User: How can a nanobody grip a site that mixes greasy methionine and leucine side chains with histidines and charges of both signs? The target is a DUF433 domain-containing protein from Solibacteraceae.

Target: MSAEKRARLNEIVSADPQLMHGTPCFRGTRVPVHLLLDDLKSGATINEFLAGCPSVPRSFVEAYLELAQDLVAECVVS

Starting nanobody: QVKLEESGGGLVQAGGSLRLSCAASGSTSYIYNMGWFRQAPGKEREFVADIVLRDDTTYYADSVKGRFTIYRDNYKNTVYLQMNSLKPEDTAVYYCNAYSYRDDADYWGQGTQVTVSS

Folding the sequences together gives this model.
């Protein structure tokens, strides 16, 4: 993973052993990032996720999904 | 809002066992995890155990690992703490805790006293 992608990830996700046992959360919150995928898998929209988790900025959700796509593509292509 | 009600505390001799219960009511759909903290007189509240409701992943404080077990009952939105091999050092008020990711907030029960005599 490039340093640029790592820096972008660090701006939106944190994993602090003192918070949620180190579970990755959207930065500045205790909302685990996997809850986004859980909602989407159950048929919720991004708007519905954001309404349920008002502490999470929309831009963080969008950046997370873009980075996830880019990282998967890197693994498959390489 | 989430309301938590603890029960099951009491007096027990060292080496004995107790089971604590915590029933959650109200807006329980957004609870991420439930667990237990304890506070002995003159000390700060400390983590004991919790369980992630999505997948039943459990976490324990080192001081209780191997002696305490946290688990839940899907029927009643209820979490249990089985406490075995109790020591006088386990004497404390035990508080149930739930984190709501919708509210980004913790909810707490009123506490139940556990007293372990030597």
């Amino acid at each position: 993973m490039s340093a640029e992608k790592r820096a972008r990830l660090n701006e939106i996700v944190s994993a602090d052993p003192q918070l949620m046992h180190g579970t990755p959360c959207f930065r500045g919150t205790r909302v685990p990032v996997h809850l986004l995928l859980d909602d989407l898998k159950s048929g919720a929209t991004i708007n519905e996720f954001l309404a349920g988790c008002p502490s999470v900025p929309r831009s963080f959700v969008e950046a997370y999904l873009e980075l996830a796509q880019d990282l998967v593509a890197e693994c498959v292509v390489s | 809002q989430v309301k938590l009600e603890e029960s099951g505390g009491g007096l027990v001799q060292a080496g004995g066992s107790l089971r604590l219960s915590c029933a959650a009511s109200g807006s329980t759909s957004y609870i991420y995890n439930m667990g237990w903290f304890r506070q002995a007189p003159g000390k700060e509240r400390e983590f004991v155990a919790d369980i992630v409701l999505r997948d039943d992943t459990t976490y324990y404080a080192d001081s209780v690992k191997g002696r305490f077990t946290i688990y839940r009952d899907n029927y009643k939105n209820t979490v249990y703490l089985q406490m075995n091999s109790l020591k006088p050092e386990d004497t404390a008020v035990y508080y149930c805790n739930a984190y709501s990711y919708r509210d980004d907030a913790d909810y707490w029960g009123q506490g139940t006293q556990v007293t372990v005599s030597s």

Reply: It has to cover the nonpolar surface while giving partners to any polar groups it buries. Every structure and outcome here is computed, not measured. Each step is compared with the parent, the best design so far, and numbering runs sequentially along each chain rather than by an antibody scheme.

User: What do Y32N and R102S do together?

Reply: In CDR1, Y32 lies against target M20, P32, H34 and L35 and hydrogen-bonds to H34, while R102 in CDR3 touches target G52. The pair is predicted to be deleterious, with no reliable pose. Losing the broad ring may matter, but the two changes cannot be separated.

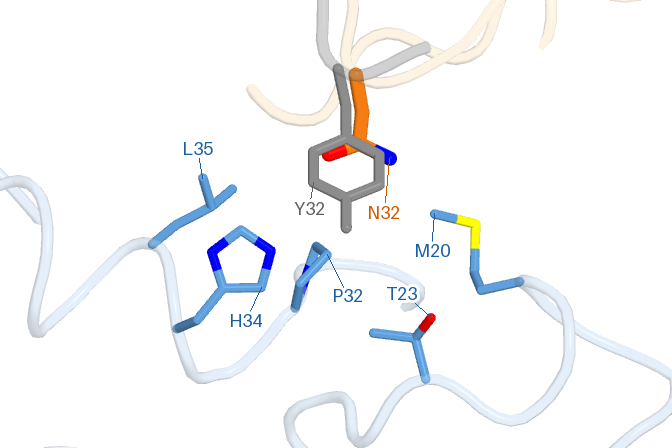
Y32N near target M20, P32, H34 and L35, with the old side chain gray, the new one orange and target residues blue. Each close-up shows one of several predicted models, with close polar atoms joined by dashes; the text follows the consensus of the predictions, so the two can differ.

User: And D50Y, in CDR2?

Reply: D50 rests against target H21 and hydrogen-bonds to it. The variant comes out behind in the prediction and cannot be placed with confidence. A small carboxylate probably suits this histidine better than a bulky ring.

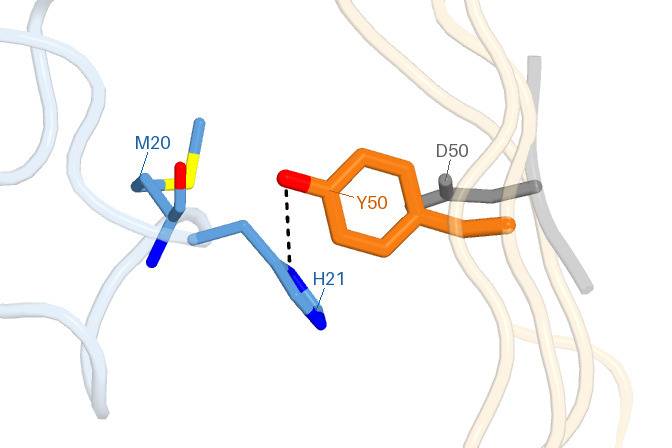
D50Y beside target M20 and H21.

User: What about Y59R?

Reply: Y59, also in CDR2, leans on the same target H21. This design is predicted to bind more weakly. Its contacts are uncertain, but a flexible, charged arginine may replace a flat ring poorly.

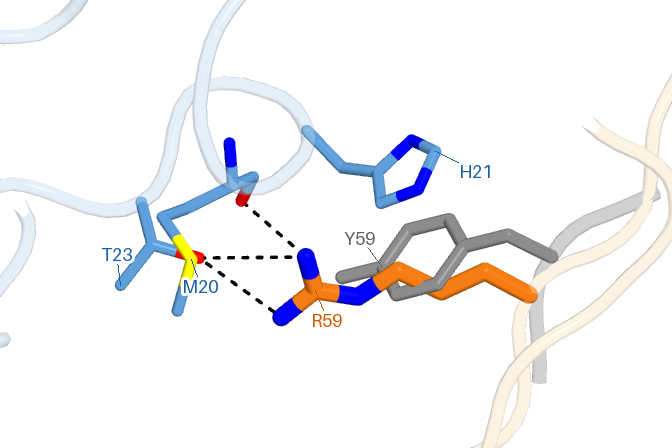
Y59R with target M20, H21 and T23.

User: How does Y99E fare?

Reply: Y99 in CDR3 covers target M20 and R30 and hydrogen-bonds to the R30 backbone. The modelled interface deteriorates, and no dependable pose emerges. Glutamate could in principle pair with arginine, but probably offers the methionine too little nonpolar surface.

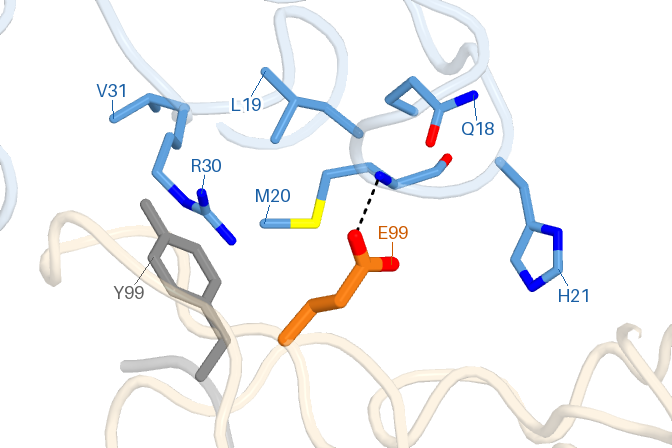
Y99E among target residues including M20, H21, R30 and V31.

User: What happens with D104Q?

Reply: D104 in CDR3 only grazes target R30 and S55. The change is predicted to be beneficial and joins the parent. Q104 hydrogen-bonds to target S55 and the R30 backbone, probably because its longer side chain brings an amide within reach.

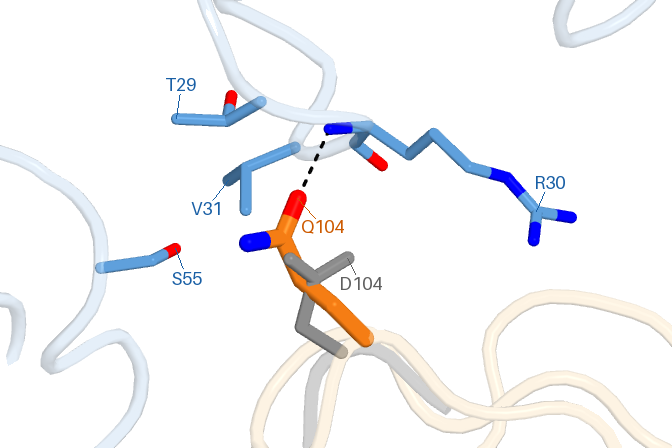
D104Q with target T29, R30, V31 and S55.

User: And Y99D on that parent?

Reply: Y99 still sits against target M20 and R30. The variant falls far behind in the prediction, without a trustworthy pose. As with glutamate, an acid seems unable to replace the ring's packing.

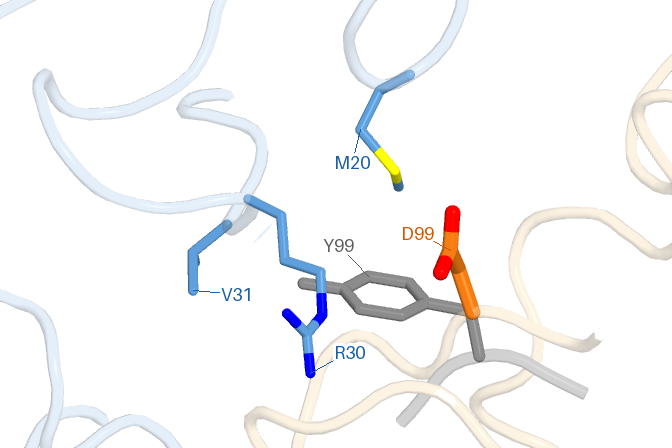
Y99D beside target M20, R30 and V31.

User: What does Y59L do?

Reply: It replaces the ring resting on target H21, and is predicted to be deleterious. L59 still touches H21, but binder D50 stops packing there. Binder R54 also loses its contacts with target H34, gaining contact with target L35 and a salt bridge to target D39. The ring may help seat the whole of CDR2.

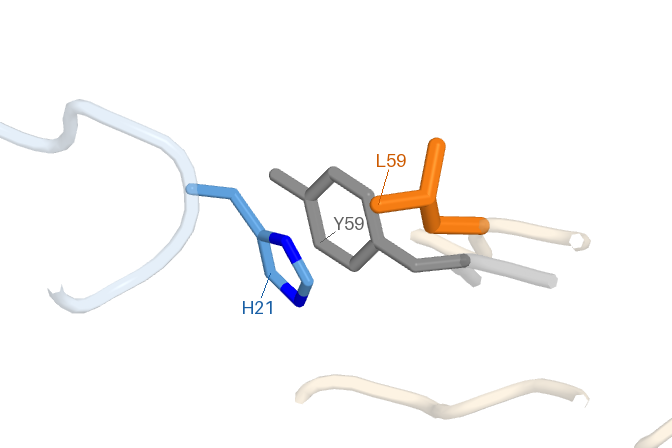
Y59L next to target H21.

User: How about Y99L with Y101F?

Reply: Y99 meets target M20 and R30, and nearby Y101 meets target L35 and C53. The design is predicted to bind much more weakly, and its placement is unresolved. Losing the ring at binder position 99 is a plausible cause, though the lost Y101 hydroxyl could contribute.

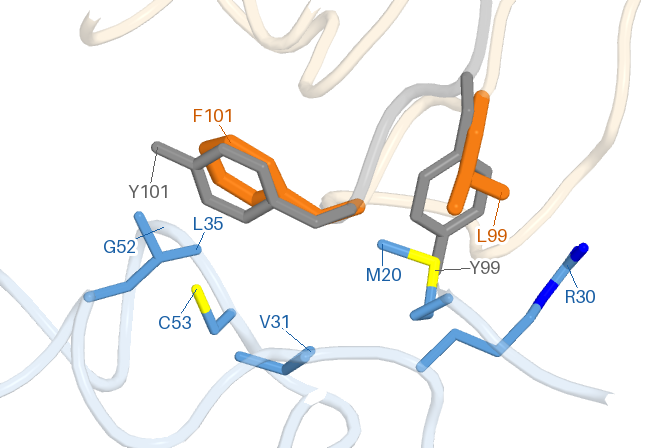
Y99L and Y101F with target M20, R30, L35 and C53.

User: And D50G with Y99R?

Reply: D50 bonds to target H21, and Y99 spans target M20 and R30. The modelled interface deteriorates sharply, leaving no clear pose. Glycine removes a hydrogen-bonding side chain and arginine could repel target R30, so either or both may be responsible.

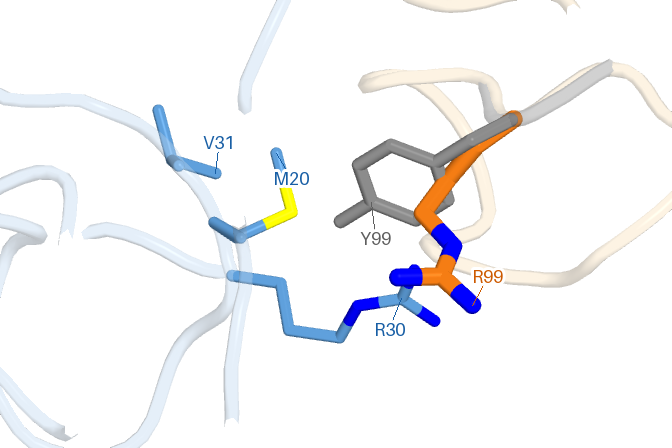
Y99R laid onto the parent's pose, near target M20, R30 and V31.

User: What about Y59F?

Reply: This takes the hydroxyl off the ring against target H21. It is predicted to be neutral, so the parent keeps Y59. F59 also lies on H21, which, alongside the arginine and leucine results, suggests that the ring matters more than the hydroxyl.

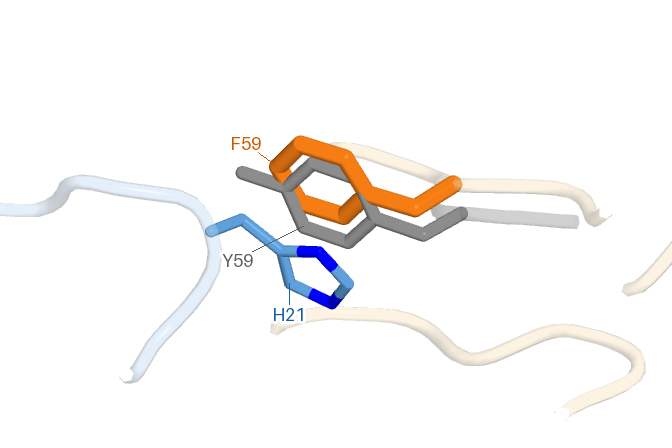
Y59F next to target H21.

User: What comes of Y32W with Y99L?

Reply: Y32 covers target M20, P32, H34 and L35, and Y99 covers target M20 and R30. The pair is predicted to be strongly deleterious, with no reliable contacts to read. Both designs carrying Y99L fare badly, which casts suspicion on it, but tryptophan's own effect is unknown.

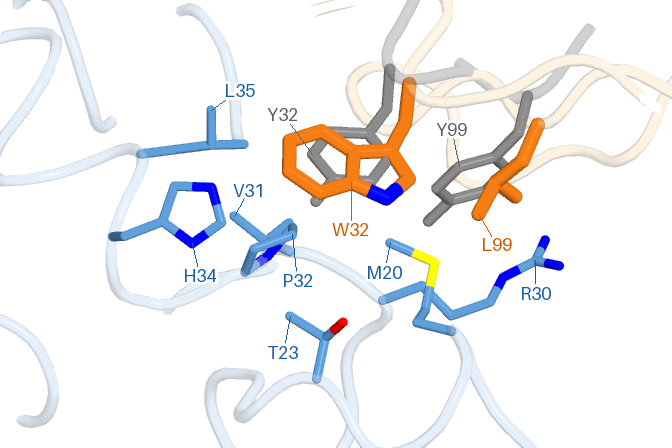
Y32W and Y99L with target M20, R30, P32, H34 and L35.

User: And N33L with Y99F?

Reply: N33 in CDR1 has no lasting target contact, while Y99 touches target M20 and R30 and bonds to the R30 backbone. The modelled interface improves greatly, and both changes enter the parent. L33 now presses on target M20, and F99 keeps the packing without the hydrogen bond. Binder Q104 gains packing against target R30 but loses its bond to target S55. A more nonpolar surround for the methionine is the likely reason, although neither change is tested alone.

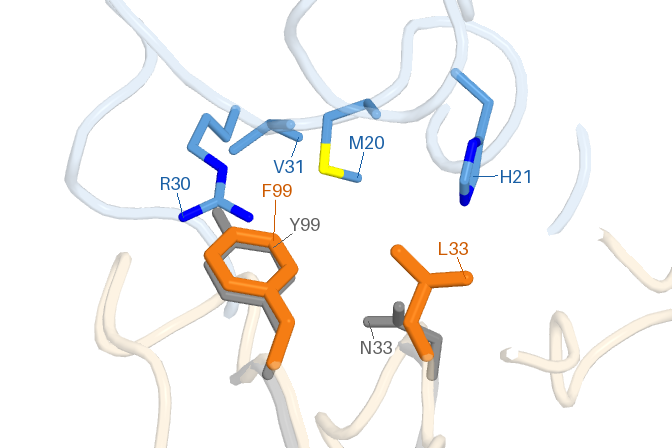
N33L and Y99F with target M20, H21, R30 and V31.

User: How do R54Y and R102A fare together?

Reply: R54 in CDR2 touches and hydrogen-bonds to target H34 and forms a salt bridge with target D38. R102 touches target G52 and bonds to the backbone of target A51. The variant comes out about level in the prediction, so the parent stays. Y54 lies against H34 and D38 and hydrogen-bonds to D38, while A102 only brushes target G52 and P54. The tyrosine's contacts may make up for those lost.

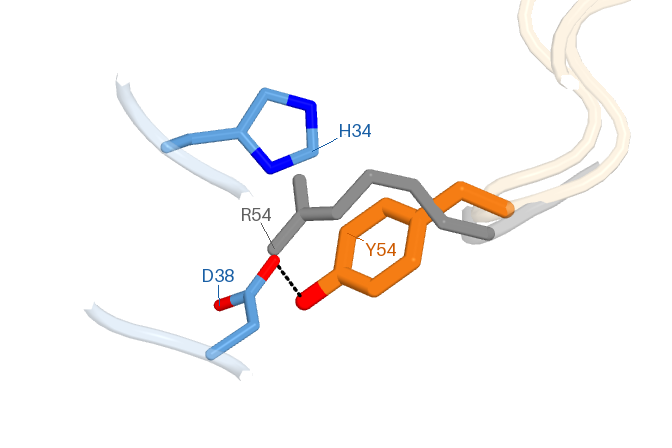
R54Y beside target H34 and D38.

User: What does L33K do?

Reply: L33 sits on target M20. The variant is predicted to bind more weakly. K33 still reaches M20, but puts a positive charge close to target R30, so repulsion is the likely cost.

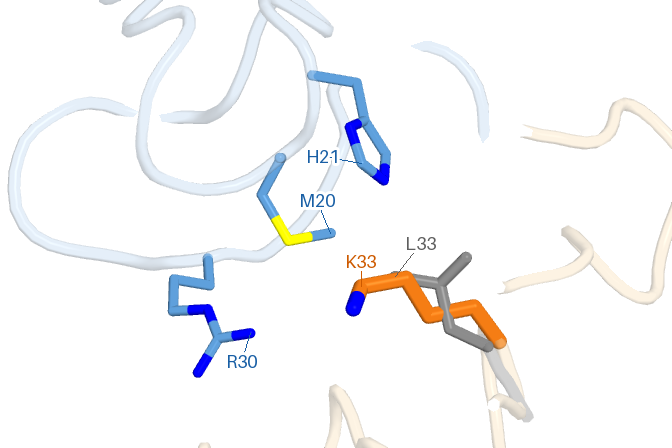
L33K with target M20, H21 and R30.

User: And R54L with D106E?

Reply: R54 engages target H34 and D38, and D106 in CDR3 forms a salt bridge with target R30. This design comes out far behind in the prediction. E106 keeps that bridge, whereas L54 hardly reaches target H34, L35 and D38. That points toward R54L, without clearing D106E.

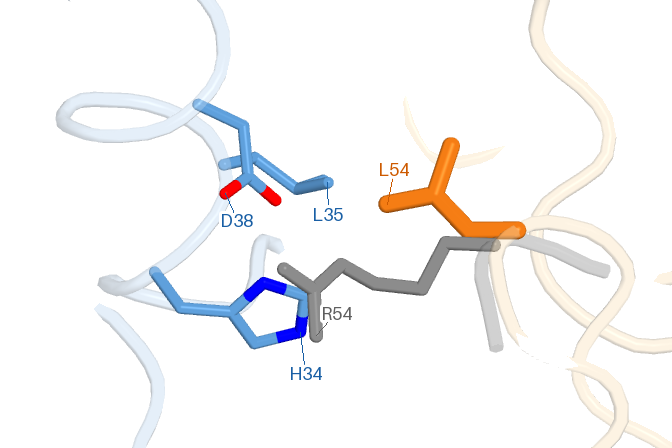
R54L near target H34, L35 and D38.

User: What about Y30R?

Reply: Binder Y30, in CDR1, rests on target G52. The change is predicted to be deleterious. The new arginine makes no consistent target contact, perhaps because a flat ring lies more easily on the backbone that glycine leaves exposed.

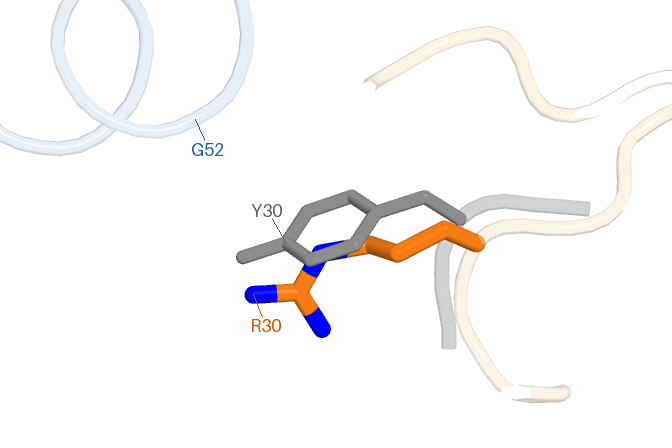
Y30R near target G52.

User: Which design is best overall, and what does this target want?

Reply: The best carries N33L, Y99F and D104Q. It comes out far ahead of the start in the prediction, with moderate confidence in its modelled interface.

Best design: QVKLEESGGGLVQAGGSLRLSCAASGSTSYIYLMGWFRQAPGKEREFVADIVLRDDTTYYADSVKGRFTIYRDNYKNTVYLQMNSLKPEDTAVYYCNAFSYRDQADYWGQGTQVTVSS

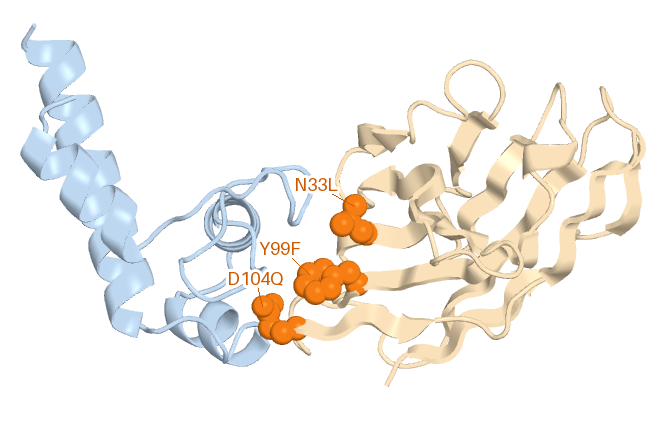
The whole complex, with the target pale blue, the binder pale orange and the side chains from N33L, Y99F and D104Q as orange spheres.

The predictions favor nonpolar cover for target M20, supplied by binder Y32, L33 and F99, with an aromatic ring at position 99. At target H21 they favor binder D50 as a small hydrogen-bonding partner and tyrosine or phenylalanine at 59. Framework F47 also touches that histidine but is untested.

Target R30 takes a backbone hydrogen bond from binder Q104 and a salt bridge from an acid at 106. Target H34 and D38 appear to prefer a long, hydrogen-bonding side chain at binder position 54, such as arginine or tyrosine. Binder Y30 covers target G52, and Y101 covers target L35 and C53.

In the binder, the predictions argue against acids at 99 and, less certainly, other nonaromatic residues there. They also disfavor lysine at 33, tyrosine at 50, and giving up the rings at 30 and 59.